Side-chain changes in a minibinder against an ArnR1-like winged helix-turn-helix protein

This site poses a problem of mixed chemistry. Its largely helical surface sets aromatic and aliphatic side chains beside lysines and glutamates, so a binder has to cover nonpolar patches without stranding charged groups away from water. The target is an ArnR1-like winged helix-turn-helix domain-containing protein from the TACK group, possibly a single domain of it, and the binder is an 88-residue minibinder. All structures here are computed, and every effect on binding is a prediction drawn from them, not a measurement.

Target sequence: MEPLRSKRTPYEIVWQILDYCRKPRKLTQIIQACNLNTSRAKKYLELLISKEMLSKNEEKYKTTKKGLNYLNLMQEVYQALFS

Starting binder sequence: MDKFEELKKQVEEFLEEIKKIVEEFIKRNPDDDEFTDRMYDNAVKTIESISKRLVEEAKSEEDATEIIEVLDLLFAFVIEIIEERLDD

The predicted pose of the binder on its target:
């Protein structure tokens, strides 16, 4: 899923982080893959951890079952709206 | 108020908000009414399906509270997608 390269909404960024972190990822990988800077990435990661949608283990971030469920709901809605 | 009644109320309020967005778009773009009506119908069907599924999975008041939180985030996401698409 590739959005336009202009401005992303916060929810598009959340989508990208949750999807990328299906496998454990380091902060530097997330910054590069999601086209963020360190400050913005840490802000989103802290938010998602506080909502238990992301977990941190040994400096790697992984999408939790709750986060995966939310990601699947977002994808279901996105597909339905444009089918 | 029962948590499940609160959930039903939140879904109704969300669908009304979507209806307002769709009506404003049609006023600005009267030639796109078929696409806009289809998007509205898809949003309604999808949100009702997800809401019903999540309510059926709820077994406690704590489950219902978590469902409300998840749906609140999902509703905000859906609104942003629709607004972005309609402004495009």
């Amino acid at each position: 899923m590739e959005p336009l390269r202009s401005k992303r909404t916060p929810y598009e960024i959340v989508w990208q982080i949750l999807d990328y972190c299906r496998k454990p990822r380091k902060l530097t990988q997330i910054i590069q893959a999601c086209n963020l800077n360190t400050s913005r990435a840490k802000k989103y990661l802290e938010l998602l951890i506080s909502k238990e949608m992301l977990s941190k283990n040994e400096e790697k971030y992984k999408t939790t079952k709750k986060g995966l469920n939310y990601l699947n709901l977002m994808q279901e809605v996105y597909q339905a709206l444009f089918s | 108020m029962d948590k499940f009644e609160e959930l039903k109320k939140q879904v109704e309020e969300f669908l009304e908000e979507i209806k307002k967005i769709v009506e404003e778009f049609i006023k600005r773009n009267p030639d796109d009414d078929e696409f806009t009506d289809r998007m509205y119908d898809n949003a309604v069907k999808t949100i009702e399906s997800i809401s019903k599924r999540l309510v059926e999975e709820a077994k406690s008041e704590e489950d219902a509270t978590e469902i409300i939180e998840v749906l609140d985030l999902l509703f905000a996401f859906v609104i942003e997608i629709i607004e972005e698409r309609l402004d495009d």

In the starting model, binder helix 2 lies along target L73, E76, V77 and A80. Binder helix 3 runs from target K66 and Y70, past Y11, W15 and M74, to L81 and F82. Mutations always refer to the binder. Each variant is made from the running best, initially the starting design, and compared with it.

(1) With R53V and R85F, the binder is predicted to bind worse. In the starting design, R53 on binder helix 2 forms a salt bridge with target E76, and R85 on helix 3 rests against target F82. The variant cannot be placed reliably on the target, so its contacts are unknown. Valine cannot form the salt bridge, a plausible cost, but either mutation could be responsible. Neither is kept.

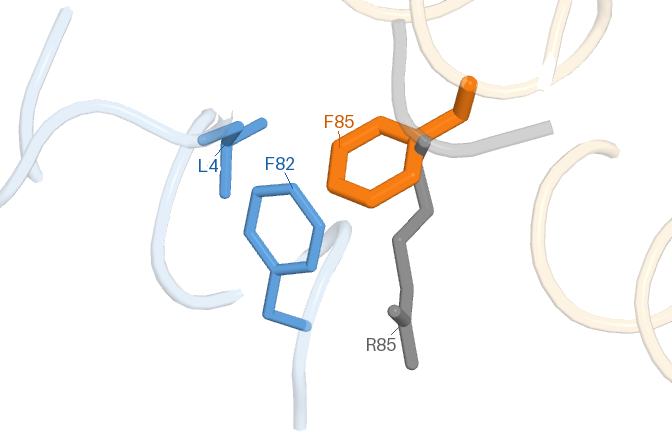
R85F beside target L4 and F82, with the old side chain in gray, the new one in orange and target residues in blue. Each close-up shows one of several predicted models, with close polar atoms joined by dashes; the description keeps to bonds found in a majority of the models.

(2) R38Y and L74F together lower predicted affinity. Binder R38, on helix 2, only grazes target S83, whereas binder L74, on helix 3, sits among target L73, M74 and V77. No dependable complex emerges for the variant. A rigid phenyl ring may fit poorly where leucine nestles, although R38Y could also contribute. Both are dropped.

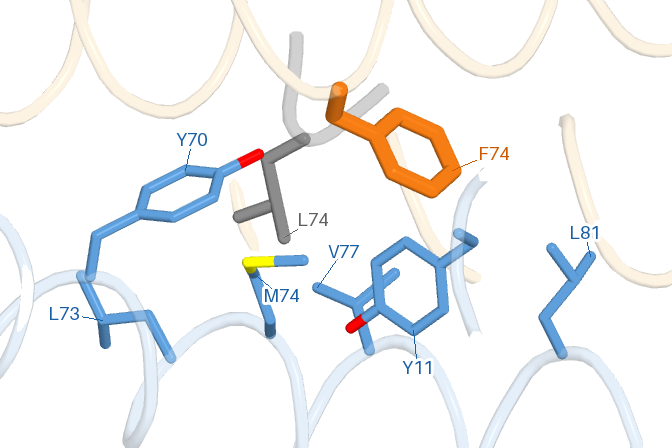
L74F with target Y70, L73, M74 and V77.

(3) Computed binding goes down with F77M, V78A and R85L, all on helix 3. Beforehand, binder F77 contacts target Y11, W15 and M74, binder V78 meets target V77, and binder R85 meets target F82. The new binding mode is uncertain. All three side chains become smaller, which could leave the interface underfilled, but their effects cannot be separated. The starting design remains the running best.

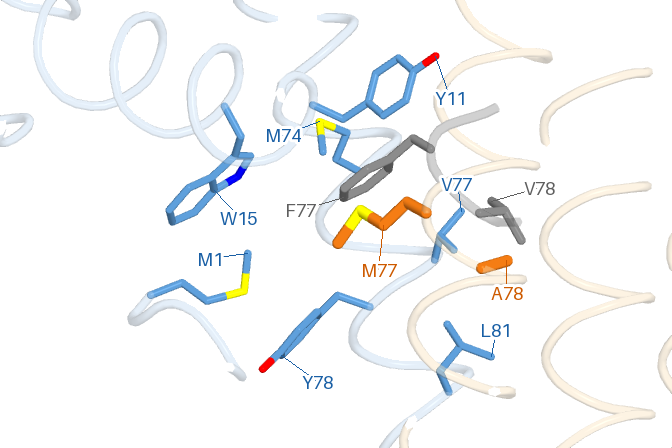
F77M and V78A near target Y11, W15, M74, V77 and L81.

(4) A76E with F77M leaves predicted affinity about the same. The glutamate at binder position 76 retains alanine's contact with target Y11 and adds a hydrogen bond to it. The methionine keeps target Y11 and M74, exchanging target W15 for V77, while binder L74 gains target Y70. Methionine thus appears tolerable here, which suggests that it was not the sole problem in variant 3. The pair is not carried forward.

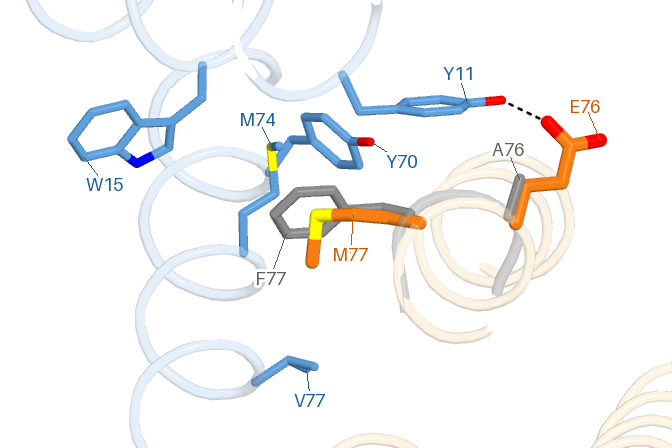
A76E and F77M with target Y11, W15, M74 and V77.

(5) The variant carrying R53Q and R85D is predicted to bind worse. Glutamine lacks the charge with which binder R53 pairs with target E76, and aspartate lacks the long aliphatic stem that R85 can lay against target F82. The model settles on no clear arrangement. As in variant 1, the salt bridge is a suspect, but position 85 again changes alongside it. Both mutations are discarded.

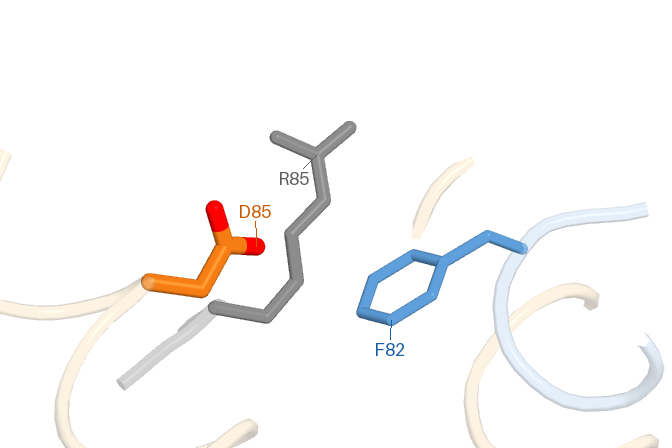
R85D near target F82, overlaid on the earlier design's pose.

(6) Predicted affinity falls with L73I and V78Y. On helix 3, binder L73 had leaned on target Y70 and binder V78 on target V77, and the variant's own contacts are unresolved. Tyrosine may be too bulky for the space that valine occupies, and isoleucine's branch close to the backbone may suit the helix less well. The running best is unchanged.

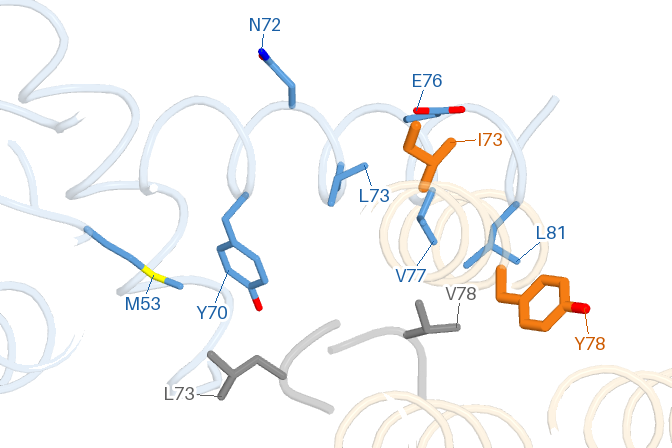
L73I and V78Y overlaid on the earlier design's pose, with target Y70, L73, V77 and L81.

(7) T65E raises predicted affinity. This helix 3 position makes no lasting contact with the target as either threonine or glutamate, so direct contacts do not explain the gain. Glutamate generally favors helices more than threonine does, and the benefit may lie in the binder's own fold. This variant becomes the running best.

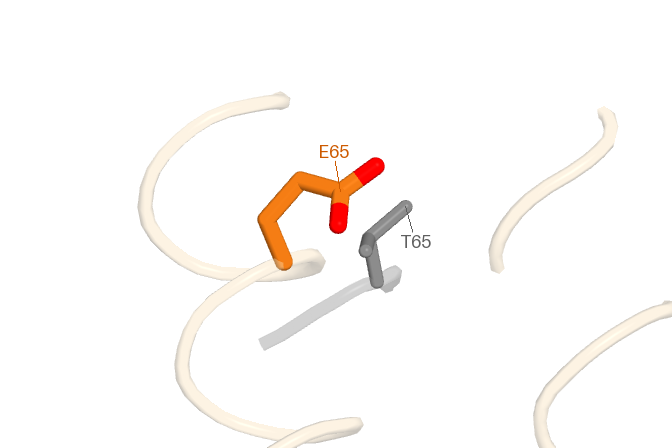
T65E, with no target residue near enough to be shown.

(8) With V70I and L73G on helix 3, computed binding goes up. Binder V70 only brushed target K66, Y70 and L73, whereas the longer isoleucine settles against Y70. Binder L73, which in the running best touched target K51, M53 and Y70 and made a backbone hydrogen bond to Y70, gives way to a glycine that just skims target Y11 and Y70. Elsewhere, binder M39 gains target F82, binder F77 gains target Y78, and binder E66 forms a salt bridge with target K66. Salt bridges from binder E69 to target K66 and from binder E84 to target R5 disappear. Removing bulk may let the helix reseat, though neither mutation is tested alone. Both are carried forward.

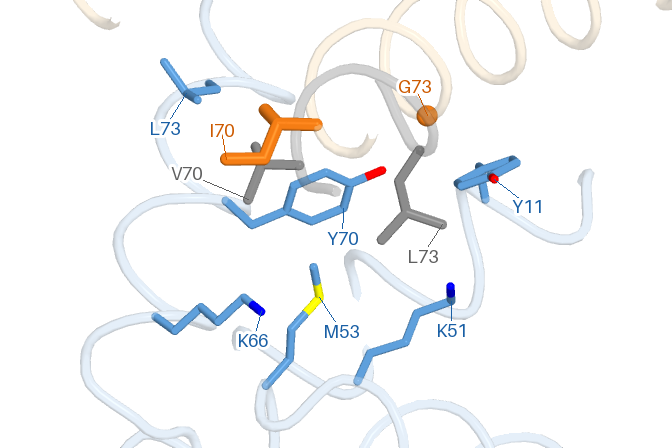
V70I and L73G with target Y11, K51, M53, K66 and Y70.

(9) L74E makes predicted affinity fall sharply. The binder's leucine was seated against target L73, M74 and V77, and with glutamate no credible complex is found. The likely reason is that a carboxylate would give up its water in this nonpolar patch without gaining a charged partner. The loss belongs to this single mutation, and leucine stays.

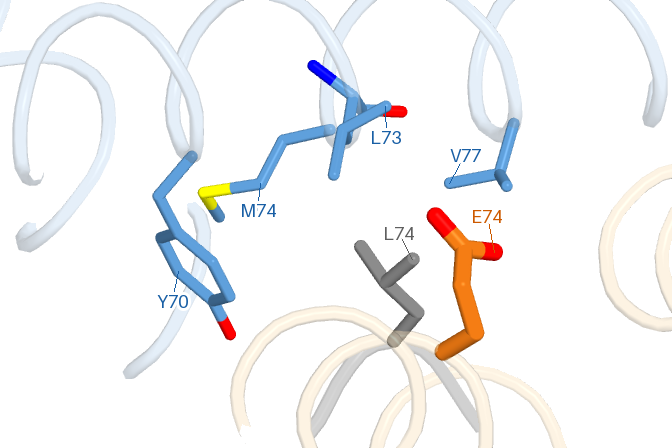
L74E overlaid on the earlier design's pose, among target Y70, L73, M74 and V77.

(10) The helix 3 combination E66D, F77Y and I81W is predicted to bind far worse. In the running best, binder E66 pairs with target K66, binder F77 contacts target Y11, W15, M74, V77 and Y78, and binder I81 meets target Y78 and L81. The variant's position is poorly defined. Aspartate shortens the reach to the lysine, tyrosine adds a hydroxyl to a largely nonpolar site, and tryptophan adds much bulk. Any of these could hurt, and none is kept.

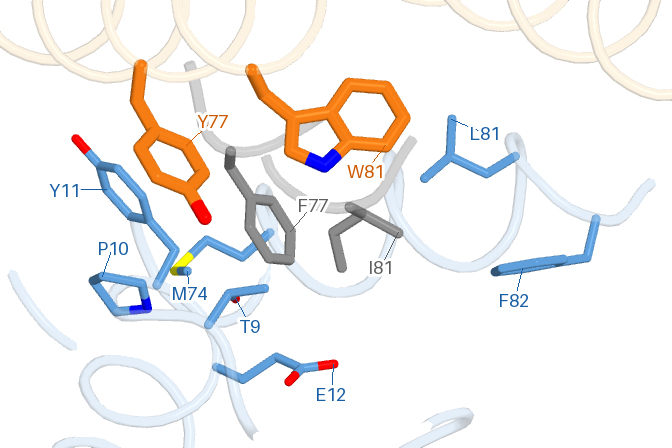
F77Y and I81W overlaid on the earlier design's pose, near target Y11, M74, L81 and F82.

(11) Computed binding goes down steeply with N42L and R85Y. Binder N42, on helix 2, hydrogen-bonds to the backbone of target A80, while binder R85 by now has no persistent partner on the target. The variant yields no trustworthy placement. Leucine's side chain cannot make that hydrogen bond, which may explain the loss, but the tyrosine could matter too. The pair is set aside.

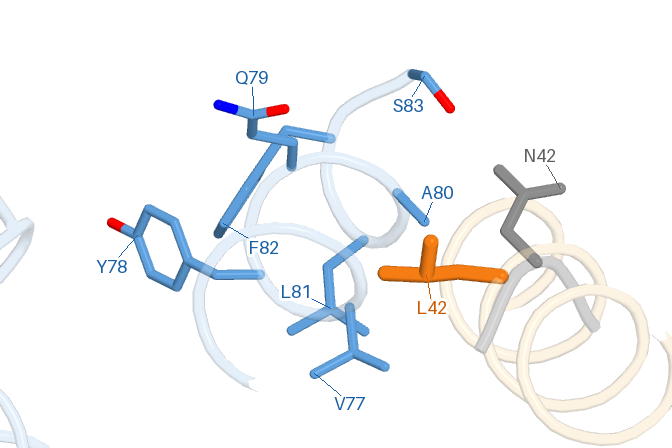
N42L overlaid on the earlier design's pose, near target A80, L81, F82 and S83.

(12) With E69D, F77M and E80Q, all on helix 3, the binder is predicted to bind better. Binder D69 preserves the salt bridge that E69 had been making with target K51. Binder M77 keeps target Y11, M74, V77 and Y78 but loses W15. Binder Q80 gives up glutamate's hydrogen bond to target T9, yet still lies against T9 and Y11, retains the hydrogen bond to the Y11 backbone and adds contact with target P10. Binder E66 and I81 gain packing against target K66 and Y11, respectively, while binder A76 leaves target Y11 and binder V78 leaves target V77. A neutral amide may suit the vicinity of target E12 better than an acid, but the gain belongs to the set, which is adopted whole.

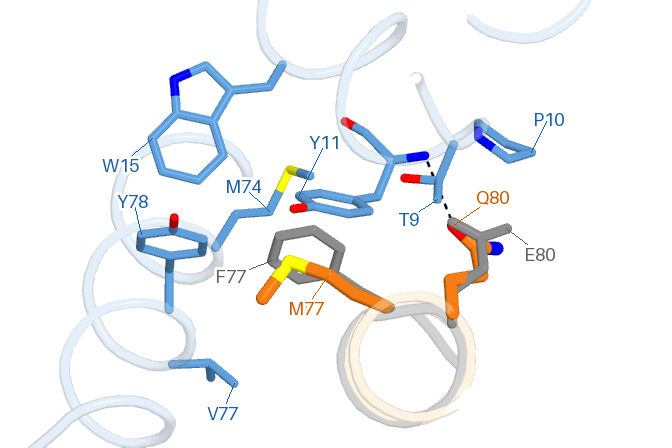
F77M and E80Q with target T9, P10, Y11, M74 and Y78.

(13) Predicted affinity falls with D33N and V78A. Binder position 33 lies in a loop, without a regular target contact before or after. Alanine at position 78 still touches target L81, as valine did, and binder I82 now touches it too. However, binder M77 loses target Y78, and binder Q80 loses its hydrogen bond to the target Y11 backbone. The smaller residue may let helix 3 shift, though D33N cannot be excluded. Neither is retained.

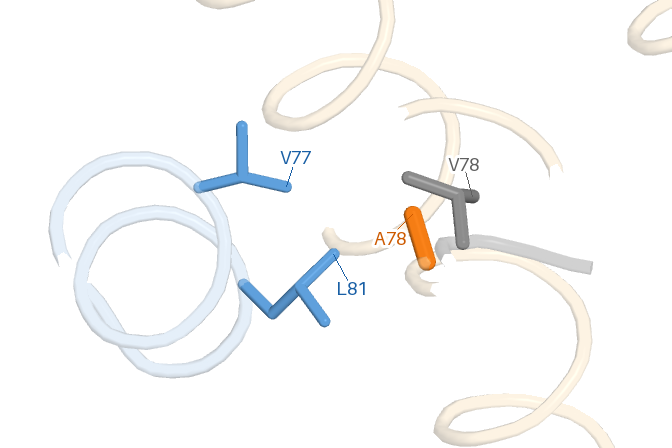
V78A beside target V77 and L81.

(14) D31K and R85Q send computed binding up. Loop position 31 of the binder has no consistent target contact as either residue. Binder Q85 lightly touches target F82, where arginine had no stable contact, and binder M77 loses target V77. These small differences do not explain the gain, which could reflect altered surface charge. The earlier losses involving position 85 evidently do not mean that arginine is required. Both mutations join the running best.

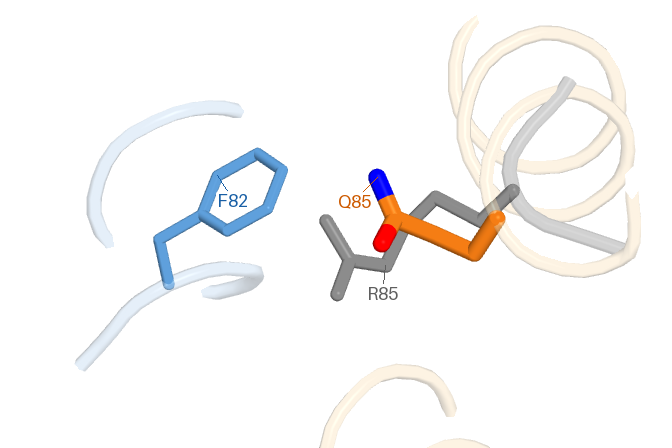
R85Q near target F82.

(15) I50L with Q80L is predicted to bind much worse. Binder I50, on helix 2, rests on target L73 and E76, and binder Q80 lies along target T9, P10 and Y11, hydrogen-bonding to the Y11 backbone. The variant's contacts cannot be established. Leucine at position 80 lacks the polar tip that glutamate and glutamine share, a plausible cause, while I50L alters shape at another contact. Both are dropped.

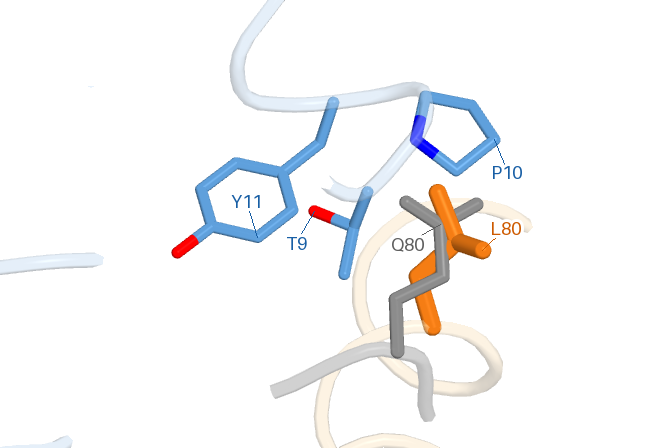
Q80L overlaid on the earlier design's pose, with target T9, P10 and Y11.

(16) A43S and V78P produce a large fall in predicted affinity. Binder A43 on helix 2 and V78 on helix 3 both contact target L81, and the variant has no well-defined bound structure. Proline probably distorts helix 3, and serine brings a hydroxyl to a nonpolar contact. The running best stands.

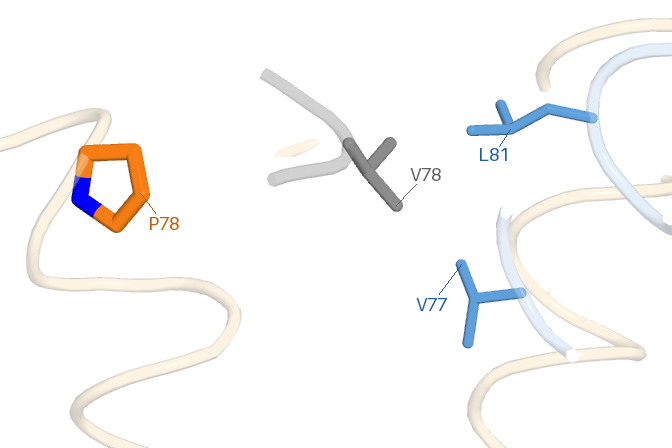
V78P overlaid on the earlier design's pose, beside target V77 and L81.

(17) With A43K, E66D and V78A, computed binding goes far down. The mutations alter the binder A43 and V78 contacts with target L81 and shorten the acid that pairs with target K66. Where the variant would sit is unclear. Lysine may be too long and too polar beside the target leucine, but E66D and V78A also appear in earlier losses, so the cause is unresolved. None is kept.

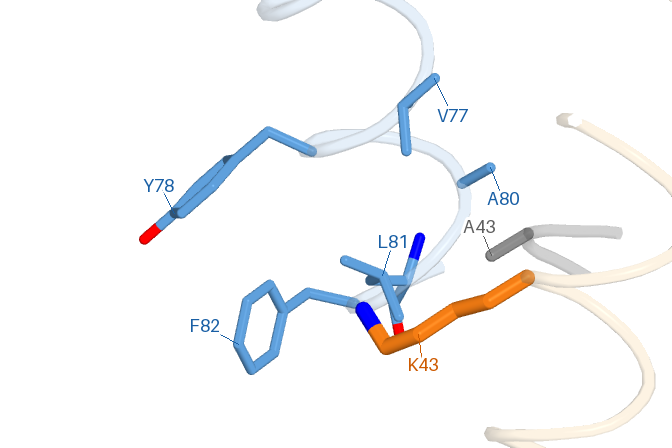
A43K overlaid on the earlier design's pose, near target V77, A80, L81 and F82.

The best design overall is variant 14, which carries D31K, T65E, E69D, V70I, L73G, F77M, E80Q and R85Q. It is predicted to bind far better than the starting design, and its interface is modelled with confidence.

Final binder sequence: MDKFEELKKQVEEFLEEIKKIVEEFIKRNPKDDEFTDRMYDNAVKTIESISKRLVEEAKSEEDAEEIIDILDGLFAMVIQIIEEQLDD

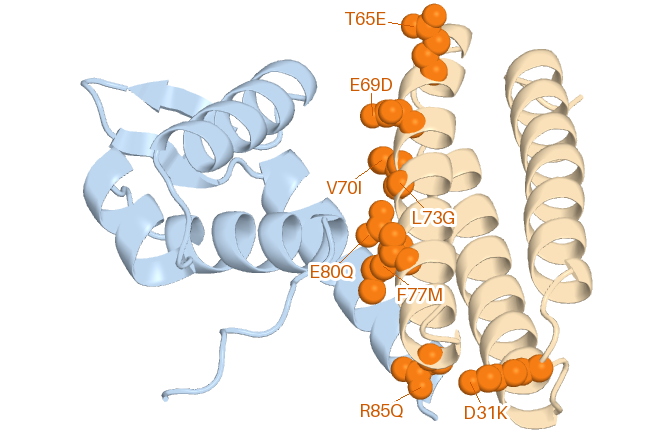
The final complex, with the target in pale blue, the binder in pale orange and side chains that differ from the start as orange spheres.

For this target, the predictions favor a nonpolar core of moderately sized side chains. Binder L74 is the clearest case, contacting target Y70, L73, M74 and V77. Around it, binder I70 meets target Y70, with glycine accepted at binder position 73, and binder M77 meets target Y11, W15, M74 and Y78 in the final model. Binder M39, A43, V78 and I81 gather around target L81, while binder T46, I47 and I50 cover the target stretch from L73 to A80.

At the edges, the predictions favor polar partners: binder R53 for target E76, binder E66 for target K66, an acid at binder position 69 for target K51, and binder Q80 for the target Y11 backbone. Asparagine remains at binder position 42, beside target A80.

The predictions argue most directly against a charge at binder position 74. They also disfavor variants with new aromatic bulk in the core, alanine or proline at binder position 78, polar residues at 43, a shorter acid at 66, loss of arginine at 53, or leucine at 42 or 80. Those mutations all occur in combinations, so each warning is tentative.